The surface of NusB that this binder covers is mostly helical, with aromatic and aliphatic side chains set among polar and charged ones, and a few loops along its border. NusB is a bacterial transcription antitermination protein, and this version comes from an unclassified gammaproteobacterium. The structures and binding outcomes here are all computed from modeled complexes, and none is measured.

The target sequence: MLVQKGSRKTQSRSAARELLVKAIYQWLIANCTFDFLLDQFKADPEYKVVDQEYFDDLLDSIIKDQDNLNSLISENASRDIRNIDLVGKAILFIGLEELKIKNDIPTKVIINEAIELAKKYGVEDSYKFINAVLDKADLRK

The starting binder: DEDEDEDEILDENVKEDREIKKKMKKLKAKIARKNSGKSPETLEKVFQIGPKKFVTKIFDERRKRQ

This 66-residue minibinder meets the target with two helices. The first lies along the target's N83 to L86 stretch and I29, while the second runs from the target's F36, past Q26 and Y25, to Y121. Every substitution is made in the binder, and each mutant is compared with the baseline, the best design so far.

There is reason to expect that R62→I makes binding much weaker. The arginine, late in the second helix, rests against the target's V87 and Y121. With isoleucine there, the model cannot settle on a reliable complex, so there are no new contacts to inspect. The starting design may depend on arginine's reach, though that need not hold in another sequence context.

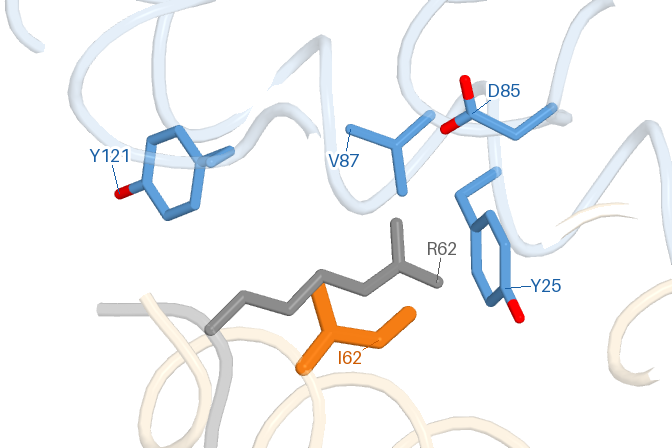
R62→I near the target's Y25, D85, V87 and Y121, with the old side chain gray, the new one orange and target residues blue. Dashes in these pictures mark polar contacts in a single prediction; a bond that most other predictions lack is treated as absent in the text.

Per the model, binding after D17→I moves sharply downward, and again no trustworthy pose emerges. In the first helix, the aspartate hydrogen-bonds to the target's Y25 and the backbone of L86. It also sits near the like-charged target D85, which makes removing it tempting. But isoleucine cannot accept hydrogen bonds, and that loss probably outweighs any relief from repulsion.

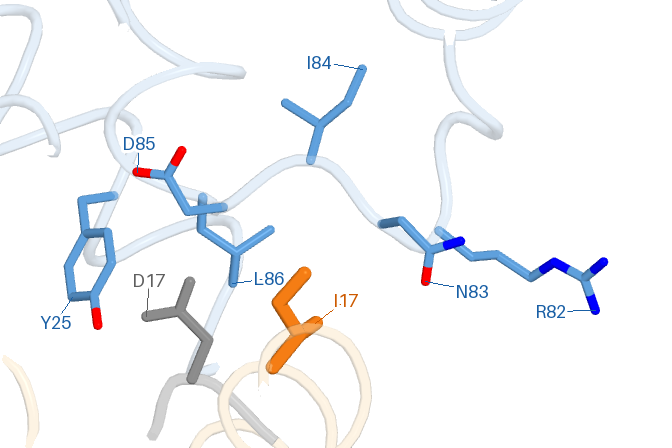
D17→I, laid onto the earlier pose, among the target's Y25 and R82 to L86.

Introducing R63→H is predicted to lower binding. This second-helix arginine forms a salt bridge with the target's E18, although it also lies against the positive K120. Histidine touches the target's K120 and Y121 but gives up the bridge, a plausible cost of a shorter, mostly neutral side chain. The starting design remains the baseline.

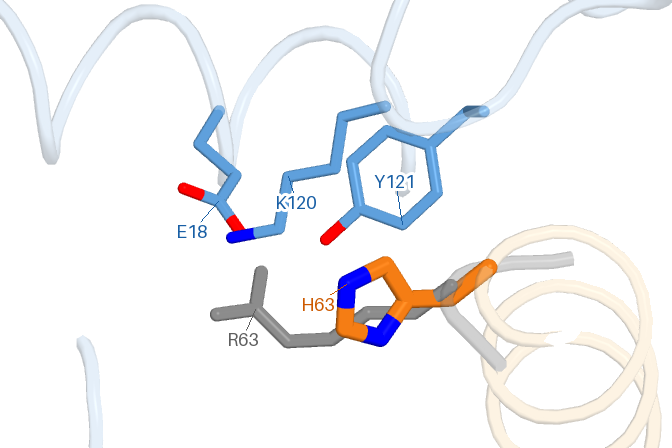
R63→H beside the target's E18, K120 and Y121.

With E8→K, E44→V and R62→Y applied, binding is presumably much reduced. Position 8, in the opening loop, has no lasting contact in either form. Position 44, in the second helix, leaves the target's T33 backbone and F36 for Q26 and A30, and the new Y62 holds neither V87 nor Y121 on the target. The binder's K52 also loses its salt bridge to the target's D44. The helix seems to have shifted, but no single substitution can be blamed.

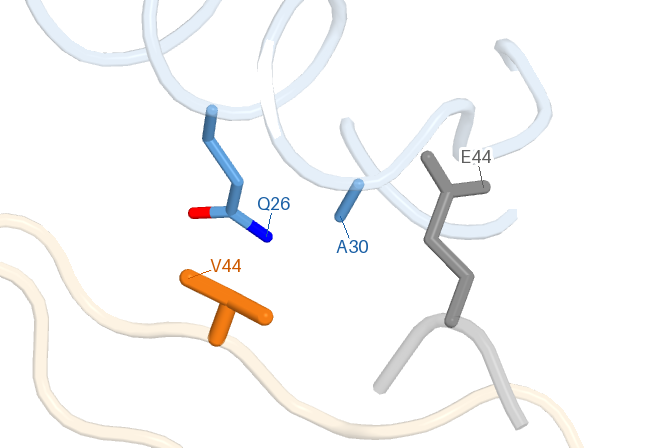
E44→V near the target's Q26 and A30, with the old binder laid onto the new pose.

After P51→A, the modeled binder holds on to the target far more tightly than the baseline does. Proline sits in the middle of the second helix, against the target's Q26 and A30. Alanine keeps only Q26, while the binder's Q48 gains a backbone hydrogen bond to that same residue. Proline lacks the amide hydrogen a regular helix needs, so alanine probably lets this segment seat better. The gain comes even though the binder's R63 loses its bridge to the target's E18. This mutant becomes the baseline.

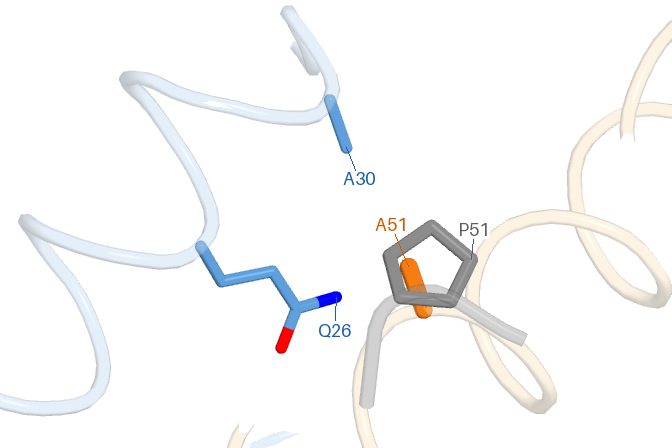
P51→A against the target's Q26 and A30.

There is reason to expect that K52→N makes binding neither stronger nor weaker. The lysine lies along the target's Q40 and F41 and pairs with D44. Asparagine keeps Q40 and hydrogen-bonds to the target's Q26, while the binder's T56 finds the target's K22. The new hydrogen bonds appear to offset the lost salt bridge, and the baseline stays.

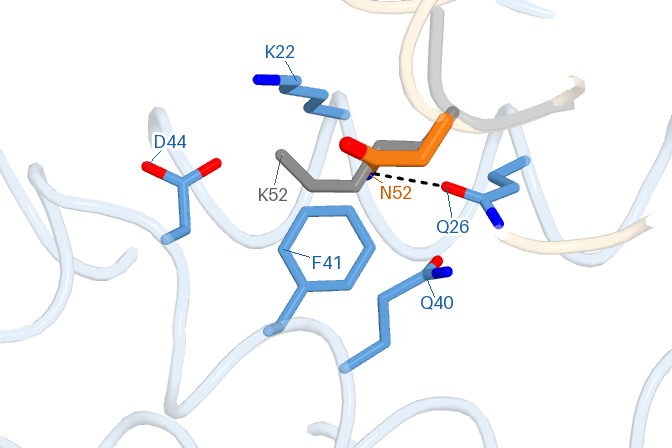
K52→N among the target's K22, Q26, Q40, F41 and D44.

Per the model, binding after D3→E, V14→E and V55→R moves downward. Position 3 stays clear of the target. In the first helix, V14 touches the target's D85, whereas glutamate only grazes N83, perhaps repelled by that acid. In the second, R55 keeps the target's K22 and Y25, reaches F41 and hydrogen-bonds to Q26, but places a positive charge beside a lysine. The binder's D17 also loses its hydrogen bond to the target's Y25. Either valine replacement could be responsible.

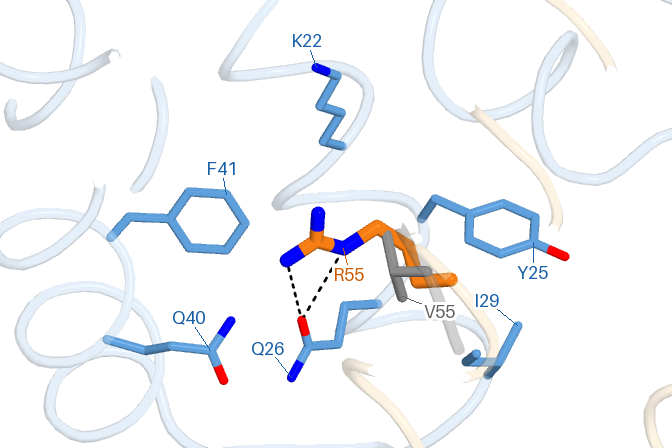
V55→R among the target's K22, Y25, Q26, I29, Q40 and F41.

Introducing Q66→N is expected to leave binding intact. In this baseline the terminal glutamine has no persistent partner. Asparagine hydrogen-bonds to the target's backbone at K119, K120 and G122, yet the mutant earns no promotion. Bonds made by a mobile, exposed chain end may be worth little, since water satisfies the same groups.

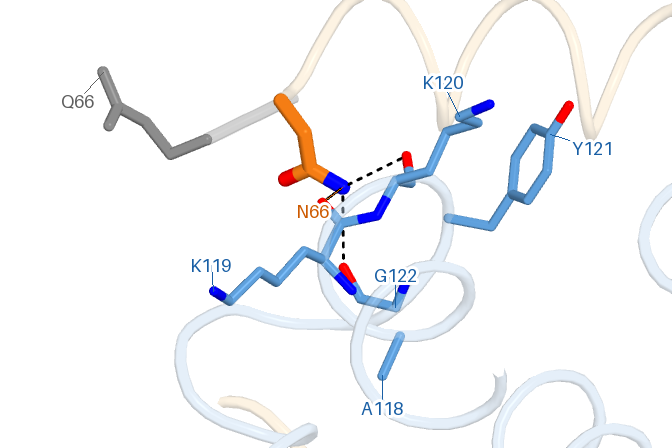
Q66→N alongside the target's A118 to G122.

With D3→K applied, binding is presumably maintained. Neither side chain engages the target from this spot in the opening loop, which likely explains why reversing the charge makes so little difference.

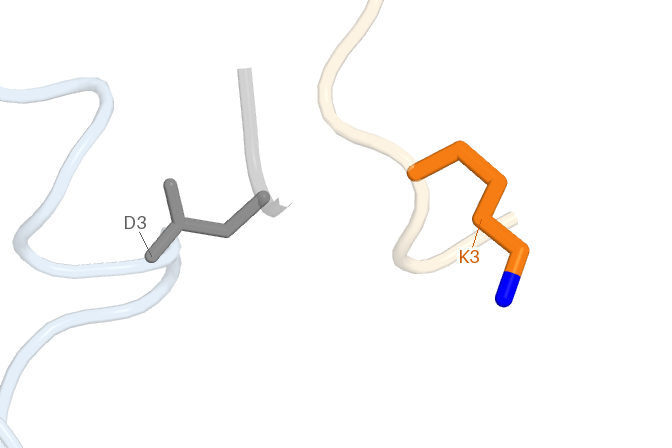
D3→K, with the old binder laid onto the new pose and no target residue close enough to draw.

After R63→A, the binder is predicted to hold on about as tightly as the baseline does. Alanine still touches the target's K120 and Y121, and removes a positive charge next to K120. The contrast with histidine may come from context: this baseline has already lost the bridge to the target's E18, so the arginine has less to give up. It stays in place nonetheless.

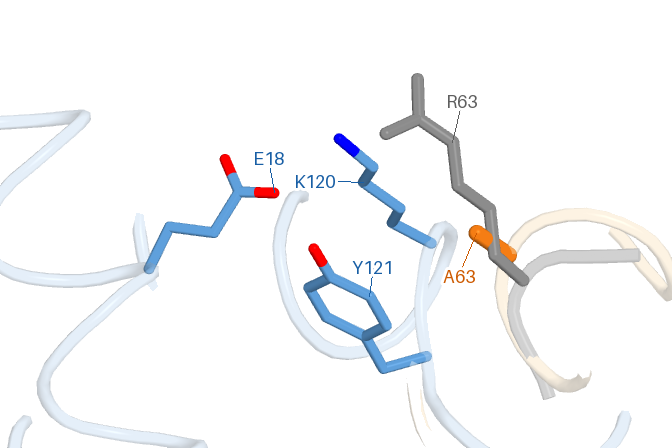
R63→A near the target's E18, K120 and Y121.

There is reason to expect that Q48→T, K52→N and R62→I together make binding stronger. Threonine gives up glutamine's side-chain hydrogen bonds to the target's Q26 and A30, but keeps the backbone bond to Q26 and nestles against C32, F36 and Q40. N52 trades the salt bridge with the target's D44 for hydrogen bonds to Q26 and Q40, and position 62 moves from the target's V87 to Y121.

Compact side chains may fit well around the target's Q26, but the credit cannot be divided. K52→N is neutral alone, Q48→T is not tested alone, and R62→I is very costly in the starting design, which shows how much context can matter. All three pass into the new baseline.

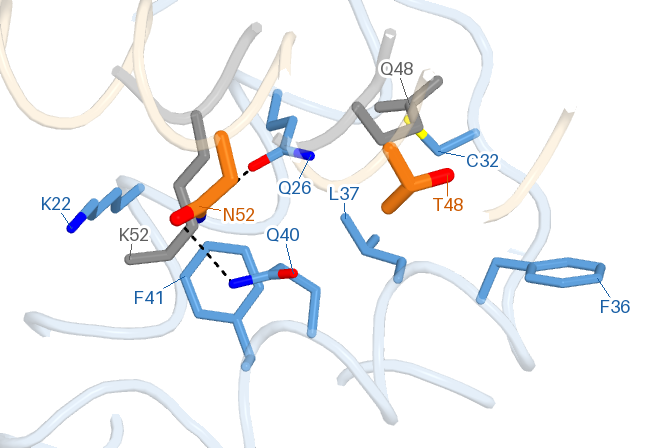
Q48→T and K52→N among the target's Q26, C32, F36, Q40 and F41.

Per the model, binding after V14→D, D17→L and R63→Y moves steeply downward. D14 leaves the target's N83, I84 and D85 for R82. L17 still touches the target's L86 but cannot hydrogen-bond to its backbone or to Y25. Y63 only brushes the target's K120, and the salt bridge that arginine makes with E46 in this baseline disappears. Any of these could contribute, though the loss at position 17 echoes the isoleucine mutant.

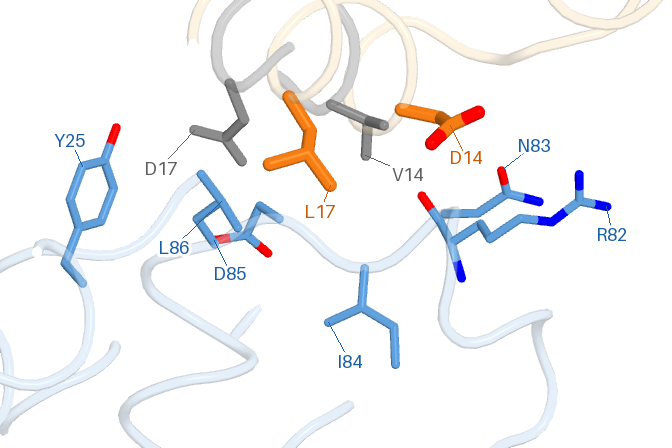
D17→L and V14→D beside the target's Y25 and R82 to L86.

Introducing V14→L is predicted to lower binding. Valine fits against the target's N83, I84 and D85, while leucine misses I84, and a new salt bridge from the binder's E2 to the target's K128 does not compensate. Since leucine is also hydrophobic, this loop seems to favor valine's compact shape as well as its lack of charge.

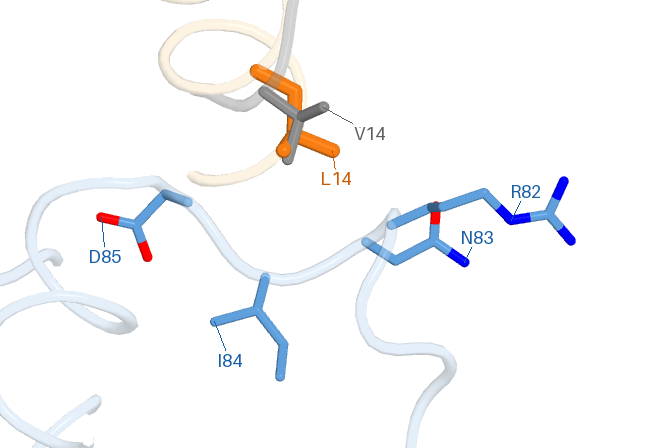
V14→L against the target's R82, N83, I84 and D85.

With V55→F applied, binding is presumably much reduced. Valine sits among the target's K22, Y25, Q26 and I29, and phenylalanine loses K22. Further back along the helix, the binder's E41 and K45 let go of the target's F36, and the binder's F47 swings from the target's A30 to F36. The ring is probably too bulky and displaces the helix, which would also fit the decline seen with arginine here.

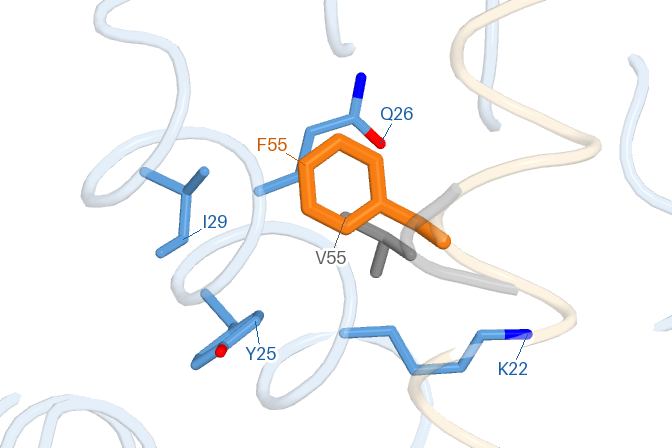
V55→F among the target's K22, Y25, Q26 and I29.

After R18→Y, N52→W and I62→W, the modeled binder holds on about as tightly as the baseline does. Position 18, in the first helix, gives up only a glancing contact with the target's R82. W52 loses asparagine's hydrogen bonds but spreads over the target's Q40 and F41 and bonds to D44. W62 covers the target's V87 as well as Y121. Both sites appear to have room for a large ring, but with no net gain the baseline stands.

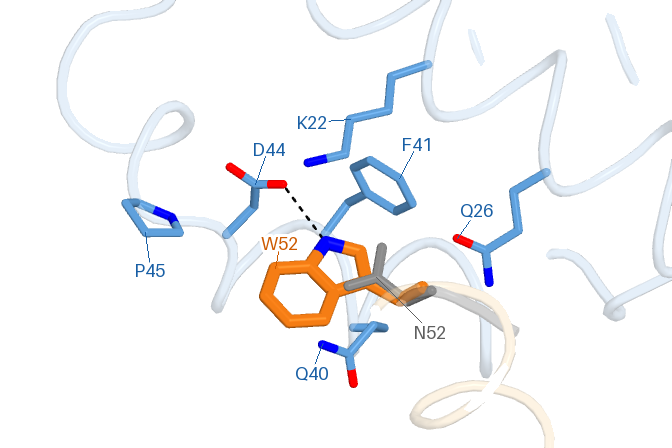
N52→W among the target's Q26, Q40, F41, D44 and P45.

There is reason to expect that D3→K, now tried on the current baseline, makes binding neither stronger nor weaker. As before, neither residue forms a stable contact with the target.

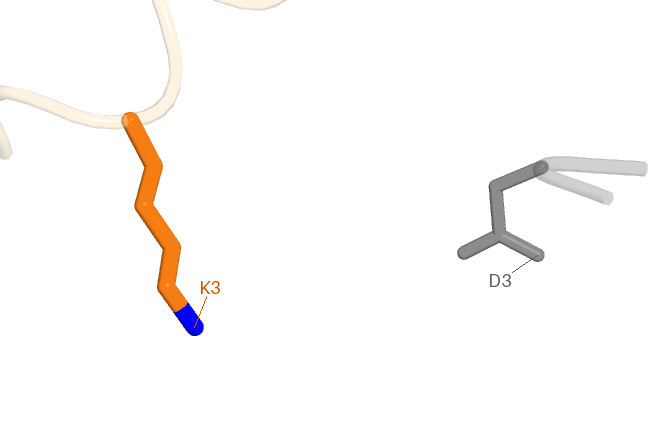
D3→K, with the old binder laid onto the new pose and no target residue within drawing range.

Per the model, binding after L10→V, N52→R and F59→Q moves far downward. Loop position 10 skims the target's N83 either way. R52 loses asparagine's hydrogen bonds but restores a salt bridge to the target's D44. In the second helix, F59 lies against the target's V21, K22, Y25 and Y121, whereas glutamine bonds to the K22 backbone and abandons V21 and Y121. The binder's T48, A51 and V55 lose contacts too. Removing the ring from this hydrophobic patch is the likeliest cause, given how tolerant position 52 appears, but it is not isolated.

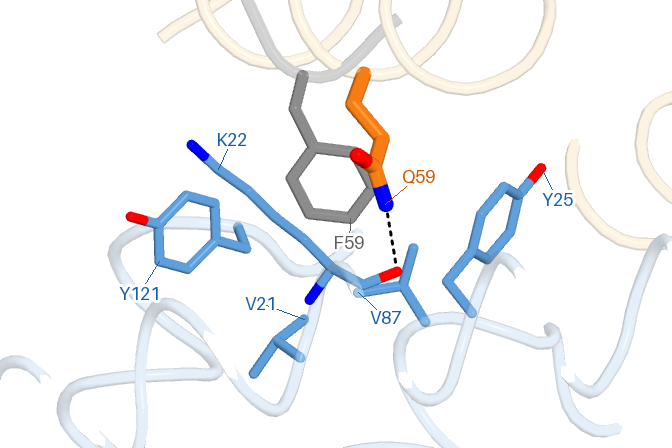
F59→Q among the target's V21, K22, Y25, V87 and Y121.

The best design overall carries Q48→T, P51→A, K52→N and R62→I. It has a confidently modeled interface and is predicted to bind far better than the starting binder.

Its sequence: DEDEDEDEILDENVKEDREIKKKMKKLKAKIARKNSGKSPETLEKVFTIGANKFVTKIFDEIRKRQ

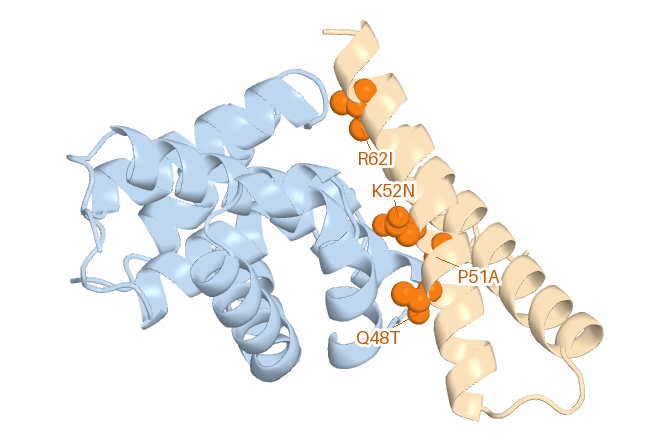
The final complex, with the target pale blue, the binder pale orange and the side chains that differ from the start as orange spheres.

The predictions favor a binder whose second helix lies close across the target's Y25 and Q26. That means alanine rather than proline at binder position 51, a small hydrophobic residue such as valine at 55, and probably an aromatic ring at 59 to cover the target's V21, Y25 and Y121. Threonine at 48, asparagine at 52 and isoleucine at 62 are favored as a set, although 52 and 62 accept other side chains in some contexts. On the first helix, the predictions favor valine at 14 against the target's N83 to D85, and aspartate at 17 to hydrogen-bond with the target's Y25 and L86 backbone.

They weigh against extra bulk at binder positions 14 and 55, hydrophobic residues at 17 and, less certainly, acids at 14 or a polar residue at 59. The value of arginine at 63 seems to depend on its having an acidic partner, and the changes tried at the chain ends bring no predicted gain.